The target is a bacterial universal stress protein.

Target sequence: MVKYTHILVASDFTDNSGMVIKKAEELAKQMGSHLSLLHVVEPLPGYGYAFVGSAEIELQLVEEAKRQLAKLGKQLNVKDNDQYVEVGPTKIEITRVAEEIGADLIIVGSHGRHGLSNLLGSTANAVIHNADCDVLTVRLKDKI

Starting binder sequence: EEEEEEEIITFSFNGKIYYGESTDDPYVVKIYDEDGDEITEDDPDYASARVLAFFGLGPDYTLAEKLN

Structure prediction before any mutation:
């Protein structure tokens, strides 16, 4: 029987992110695992690096992400020290943080585009193939 | 156009990639290895893969009731 001691769940705060985190919290409770939360802020596409002030925009995004993650952490009794907000490509930051904190399971949401996409989004696929620990995808029901 | 009625998730366990597939029976899942071969109770990973597949496929599976 599988046993995990430290679970990292990644959330994007968009539509059904609460479902992924609820599933992760349920699994952690059943296994007696430590639970950490991660949100990755992706830099603005293409233009943010060329503009004066792009660092201020990223700081604002990070601060908002921290506030949103803190609300979820409060609901789930996850302490601030177990909450992570990182900036970078999502697939890279998820695997990097898991390794840094010693997580033995990564939980990510899985959804593709309607009808034609693979069953696994590009982020979840990259995490599964690159992580040094186990990865579980949690199915997101909608295609919002 | 093809309709896909089965639910499939992907997960990794112990350095291996598996697929979990739902069935018409809400208490039964099929587990496949990366090569597409179904694994069963004879595989040492099966019990753990089944737990992960149930959690990943969603709320219609009740693992505690199934294992008791």
């Amino acid at each position: 029987m599988v046993k995990y001691t430290h679970i990292l769940v990644a959330s994007d705060f968009t539509d059904n992110s609460g479902m992924v985190i609820k599933k992760a919290e349920e699994l952690a409770k059943q296994m007696g695992s430590h639970l950490s939360l991660l949100h990755v802020v992706e830099p603005l596409p293409g233009y943010g690096y060329a503009f004066v002030g792009s660092a201020e925009i990223e700081l604002q995004l990070v601060e908002e992400a921290k506030r949103q993650l803190a609300k979820l952490g409060k609901q789930l009794n996850v302490k601030d020290n177990d909450q992570y907000v990182e900036v970078g490509p999502t697939k890279i930051e998820i695997t990097r943080v898991a390794e840094e904190i010693g997580a033995d399971l990564i939980i990510v949401g899985s959804h593709g585009r309607h009808g034609l996409s693979n069953l696994l989004g590009s982020t979840a696929n990259a995490v599964i193939h690159n992580a040094d620990c186990d990865v579980l995808t949690v199915r997101l029901k909608d295609k919002i | 156009e093809e309709e896909e009625e089965e639910e499939i998730i992907t997960f990794s366990f112990n350095g291996k990639i598996y697929y979990g597939e739902s069935t018409d029976d809400p208490y039964v899942v099929k587990i496949y290895d990366e090569d597409g071969d179904e694994i069963t109770e004879d595989d040492p990973d099966y019990a753990s893969a089944r737990v992960l597949a149930f959690f990943g496929l969603g709320p219609d599976y009740t693992l505690a009731e199934k294992l008791n």

None of these binders has been made or tested, so every structure and every effect on binding is a prediction.

The first variant carries S12D/P59G/L67N, and it is predicted to bind more loosely than the starting design. The binder's Ser12, in its first strand, pairs backbone to backbone with target Val135. Asp12 keeps that pairing but puts a negative charge beside target Asp134, so repulsion is a plausible cost. Binder positions 59 and 67 have little contact before or after, though with three edits at once the cause stays uncertain. The starting design is retained.

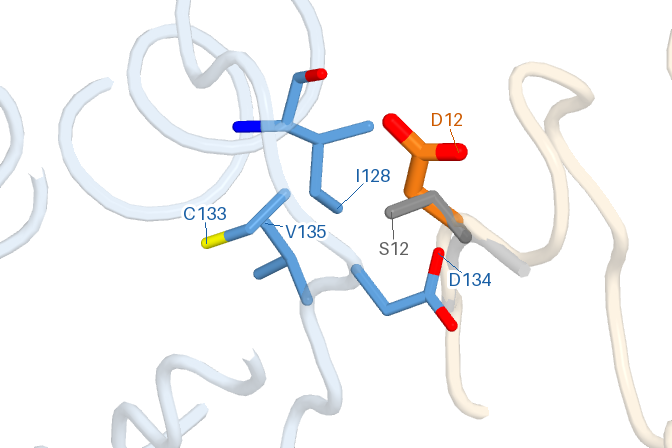
S12D near target Ile128, Asp134 and Val135, with the old side chain in gray, the new one in orange and target residues in blue. Only one of the repeated predictions is pictured each time, with dashes for its possible hydrogen bonds; the discussion ignores those that don't recur across predictions.

Following G56F, the binder is expected to bind less tightly. Gly56, in the binder's first helix, makes a backbone hydrogen bond with target Arg139. Phe56 instead reaches target Lys23, Leu27, Leu136 and Val138, and the binder shifts, losing the Arg139 bond and the contacts of its Ser48 with target Val2. The ring probably needs more room than this spot offers, so Gly56 stays.

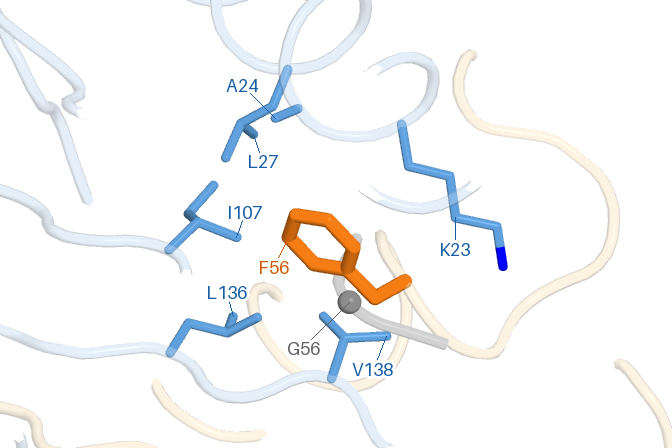
G56F among target Lys23, Leu27, Leu136 and Val138, with the old binder laid onto the new pose.

L67V leaves the predicted hold on the target about as it was. Leu67, in the binder's second helix, only grazes target Met1, and the shorter valine makes no lasting contact. There seems to be little to lose here, and the edit is not adopted.

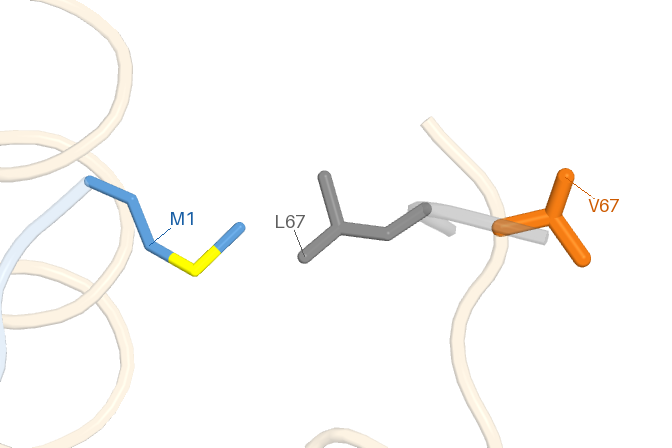
L67V beside target Met1.

Should the binder carry S12N/P59E/L67D, its computed affinity holds roughly steady. Asn12 keeps the pairing with target Val135 and adds a hydrogen bond to the backbone of target Ile128, while binder residues 59 and 67 remain peripheral. Asparagine resembles aspartate without the charge, which fits the idea of repulsion in the first variant, although the accompanying edits differ. The starting design remains the best so far.

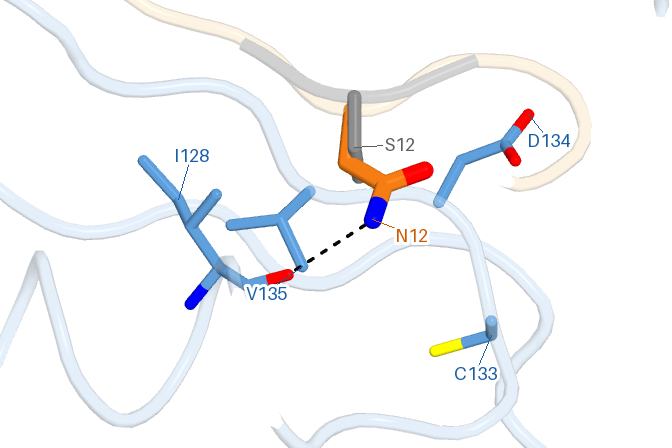
S12N near target Ile128, Asp134 and Val135.

The bottom line on L67S is that predicted binding is essentially unaffected. Serine gives up the binder's faint contact with target Met1, as valine did. A small polar residue serves about as well as a hydrophobic one, suggesting that this position contributes little. Leu67 stays.

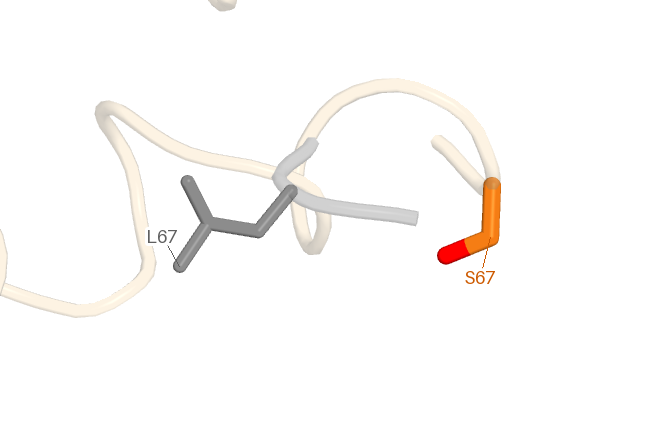
L67S, with the old binder laid onto the new pose and no target residue close enough to draw.

Next comes E6P/S12A/P59L, and the result is a tighter binder in the prediction. Ala12 loses the serine's extra hydrogen bond but keeps the backbone pairing and rests against target Val135, a sensible neighbor for a methyl group. Binder Thr10 gains a backbone pairing with target Thr137, though that also appeared in two weaker variants. The binder's loop residues Pro6 and Leu59 make no persistent contact. No single edit can take the credit, and all three go forward in what is now the best design so far.

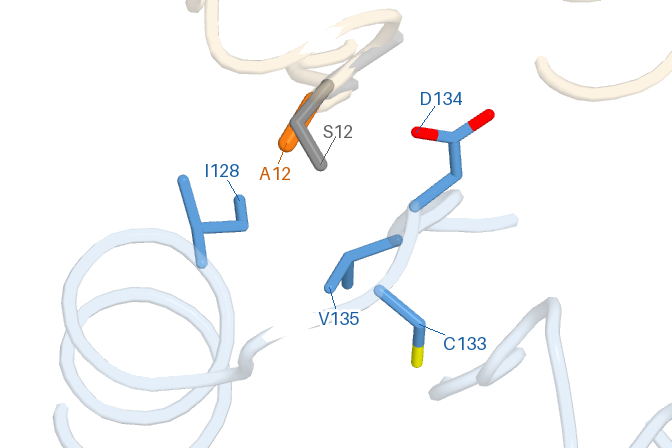
S12A near target Ile128, Asp134 and Val135.

With V51M, the binder is expected to bind more tightly still. Val51, in the binder's first helix, lies against target Met1. The longer, flexible methionine keeps that contact and also reaches target Met31, while binder Phe55 gains contact with target Glu26. Fuller coverage of a hydrophobic patch is the likely benefit, and Met51 is carried forward.

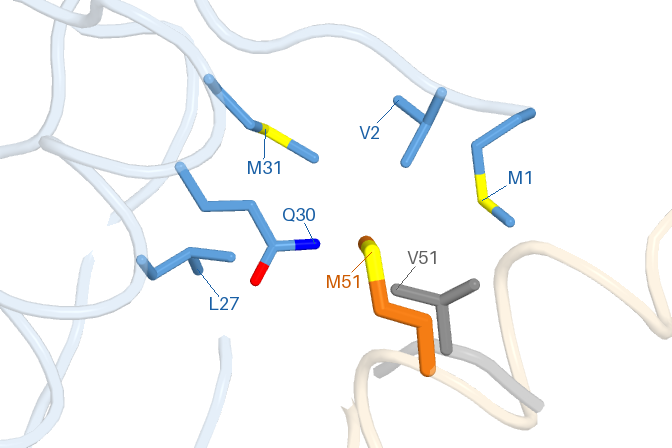
V51M among target Met1, Val2, Leu27, Gln30 and Met31.

E7Y/F55Y/Y61I leaves the modelled hold looser than that of the best design so far. In the binder's first strand, Glu7 forms a salt bridge with target Arg139, which Tyr7 trades for packing on that arginine and a hydrogen bond to the backbone of target Ser110. Binder Tyr55 bonds to the backbone of target Lys23 and Leu27 but no longer lies against Glu26 and Gln30. Binder Ile61, like the tyrosine it replaces, only skims the target. The lost charge pair may matter, but the three effects cannot be separated, and the set is dropped.

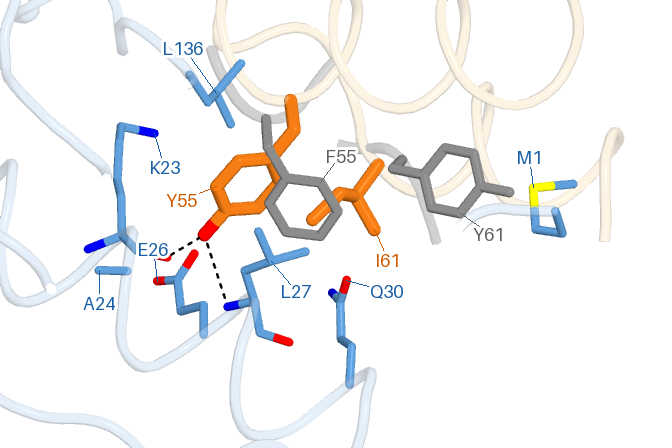
F55Y and Y61I with target residues including Lys23, Glu26, Leu27 and Gln30.

If the binder takes F11I, its predicted affinity stays about level. Phe11, in the binder's first strand, lies against target Leu136, whereas isoleucine only brushes Ile128, Val135 and Leu136. Isoleucine is hydrophobic and well suited to strands, which may offset the lighter contact. Phe11 is retained.

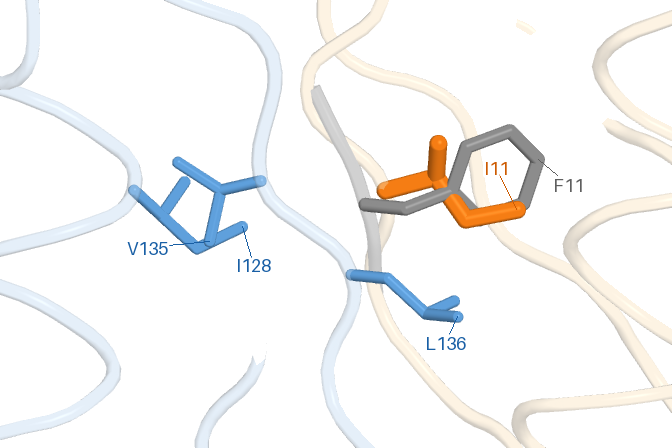
F11I near target Ile128, Val135 and Leu136.

For L52F, the verdict is poorer predicted binding. Leu52, in the binder's first helix, sits against target Tyr4 and Leu136. Phenylalanine keeps both and adds target Leu105, but the binder loses hydrogen bonds from its Thr10 to target Thr137 and from its Ser48 to target Val2. As at position 56, extra bulk appears to gain local contact by unsettling the surrounding interface. Leu52 stays.

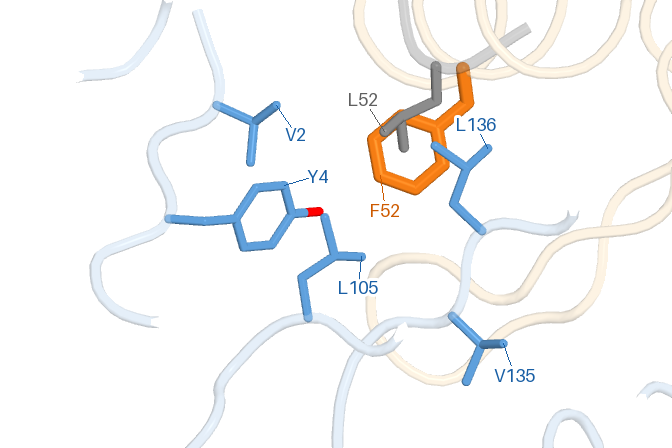
L52F among target Val2, Tyr4, Leu105, Val135 and Leu136.

The next edit is L57G, and the resulting binder is predicted to be looser than the best design so far. Neither residue at this position in the binder's first helix has lasting contact with the target, so the contacts do not explain the result. Removing the side chain might destabilize the helix next to Gly56. The edit is discarded.

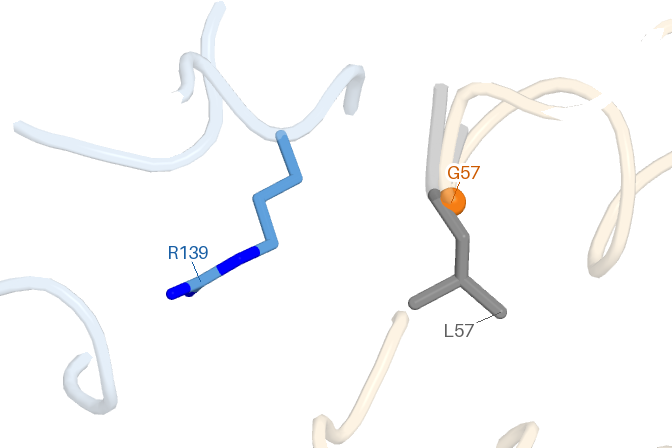
L57G near target Arg139.

After L57F, the binder is also expected to bind less tightly. Phe57 makes no persistent contact either, and binder Phe55 loses its contact with target Glu26. Since both a smaller and a larger residue fare worse, leucine may be the right size to support the binder's own fold, and it is kept.

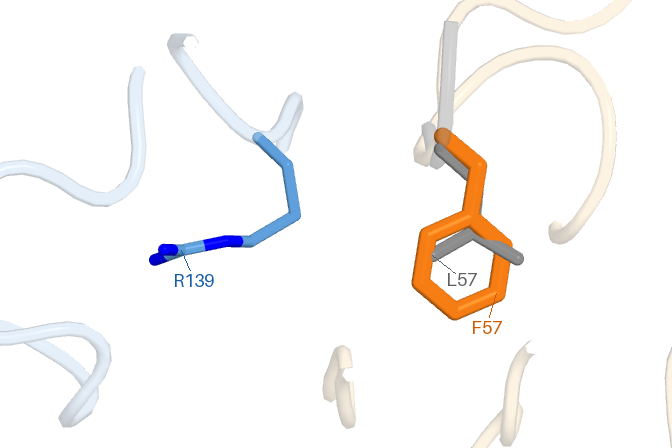
L57F near target Arg139.

F55Y on its own leaves the predicted hold tighter. Phe55, in the binder's first helix, lies across target Glu26, Leu27 and Gln30. Tyrosine keeps the ring against Glu26 and Leu27, reaches Lys23 and forms a hydrogen bond with Gln30. Binder Met51 also gains contact with target Leu27, and the backbone of binder Leu59 bonds to target Lys23. A ring with a polar tip seems to suit a leucine surrounded by polar residues. The earlier setback with E7Y/F55Y/Y61I therefore probably came from the other edits or from the combination. Tyr55 joins the best design so far.

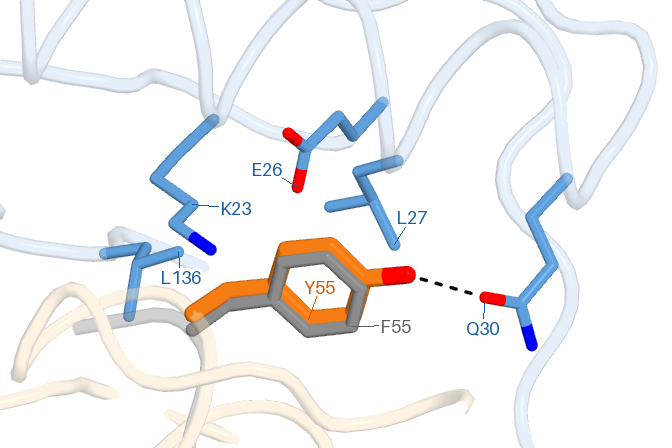
F55Y among target Lys23, Glu26, Leu27, Gln30 and Leu136.

Should the binder carry F13V/A47L/L59Y, its computed affinity falls sharply. Phe13, in the binder's first strand, covers target Val2, whereas the smaller valine lies against Asp134 instead. Binder Leu47 makes no lasting contact, and binder Tyr59 lacks the backbone bond to target Lys23. Binder Ser48 and Met51 also lose their hydrogen bond to target Val2 and their contact with Met1, respectively. A weakened grip on the target's N-terminus may explain much of the drop, though no edit is isolated. None is kept.

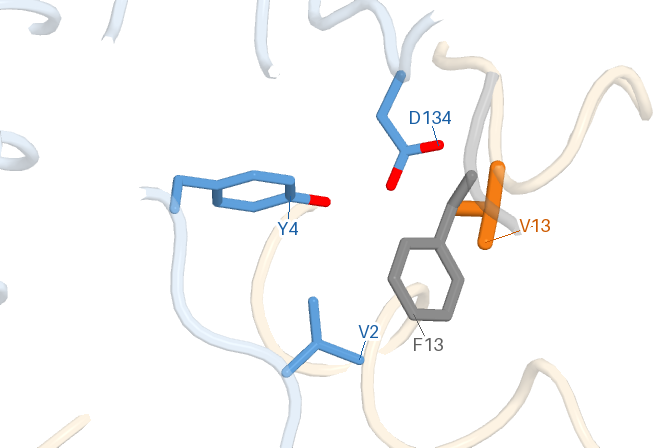
F13V near target Val2, Tyr4 and Asp134.

The bottom line on G15Y/Y55F/L59I is much poorer predicted binding. Returning binder position 55 to phenylalanine removes the hydrogen bond to target Gln30 and the contacts with Lys23 and Glu26. Binder Ile59 also lacks the backbone bond to Lys23. Tyr15 barely reaches target Asp132 and replaces a glycine that may help the binder's loop turn. Undoing F55Y probably accounts for part of the loss, and the set is rejected.

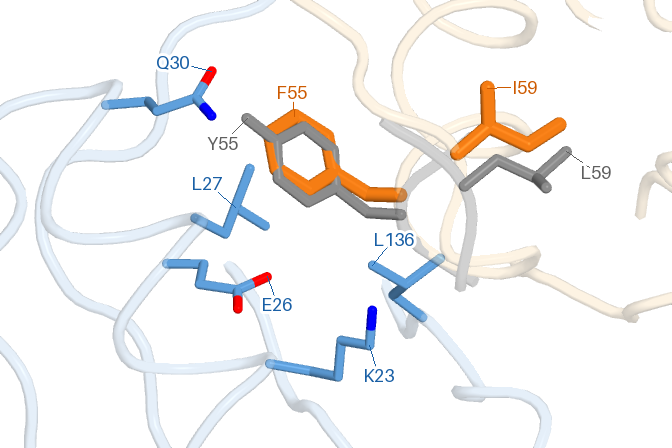
Y55F and L59I near target Lys23, Glu26, Leu27, Gln30 and Leu136.

With I17T/S48A/Y55G under evaluation, the prediction is a far looser binder. Thr17, in the binder's second strand, gives up most of the isoleucine's contact with target Ile128 and His129. Binder Ala48 has no hydroxyl to bond to the backbone of target Val2, and binder Gly55 removes the ring that covered target Lys23, Glu26 and Leu27. Three separate parts of the interface are weakened together, so their shares are unknown. These edits are dropped.

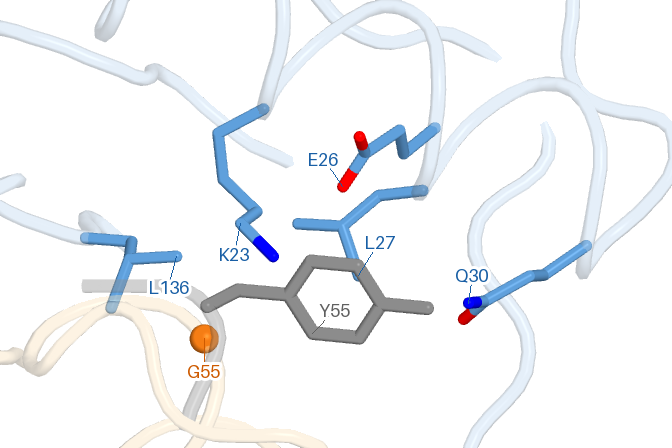
Y55G near target Lys23, Glu26, Leu27, Gln30 and Leu136.

The best design overall carries E6P/S12A/V51M/F55Y/P59L. It is predicted to bind far better than the starting design, with a confidently modelled interface.

Final binder sequence: EEEEEPEIITFAFNGKIYYGESTDDPYVVKIYDEDGDEITEDDPDYASARMLAFYGLGLDYTLAEKLN

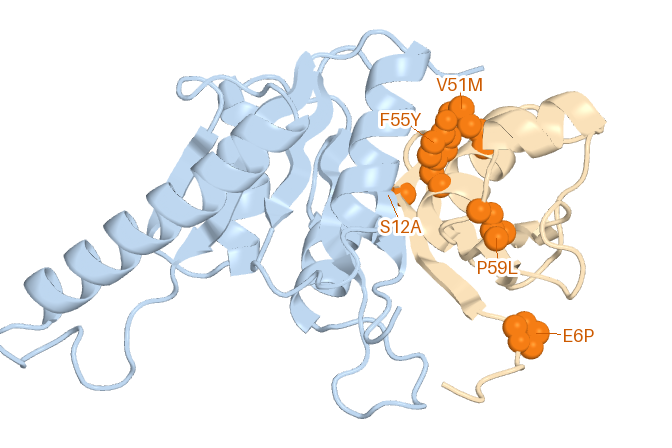
The final complex, with the target in pale blue, the binder in pale orange and the side chains that differ from the start as orange spheres.

The predictions favor a binder that pairs a strand with the target's Val135 to Thr137 stretch and lays a helix over the neighboring hydrophobic surface. Binder Thr10 and Ala12 supply the backbone pairing, and position 12 appears to suit a small, uncharged residue next to target Asp134. Position 11 accepts phenylalanine or isoleucine. The best design also has hydrophobic Phe13 against target Val2, Ile17 against target Ile128 and His129, and acidic Glu7 paired with target Lys141, although these three were changed only alongside other edits.

The clearest preferences lie in the binder's first helix. Position 51 favors a long, flexible methionine reaching target Met1, Leu27 and Met31, and position 55 favors tyrosine, which covers target Leu27 and bonds to Gln30. Position 56 favors glycine and positions 52 and 57 favor leucine, while Ser48 supplies a hydrogen bond to the backbone of target Val2. Position 67 is tolerant. The predictions argue against bulky rings at 52 and 56, against glycine or phenylalanine at 57 and, less certainly, against a negative charge at 12 or the removal of the ring at 13 or 55.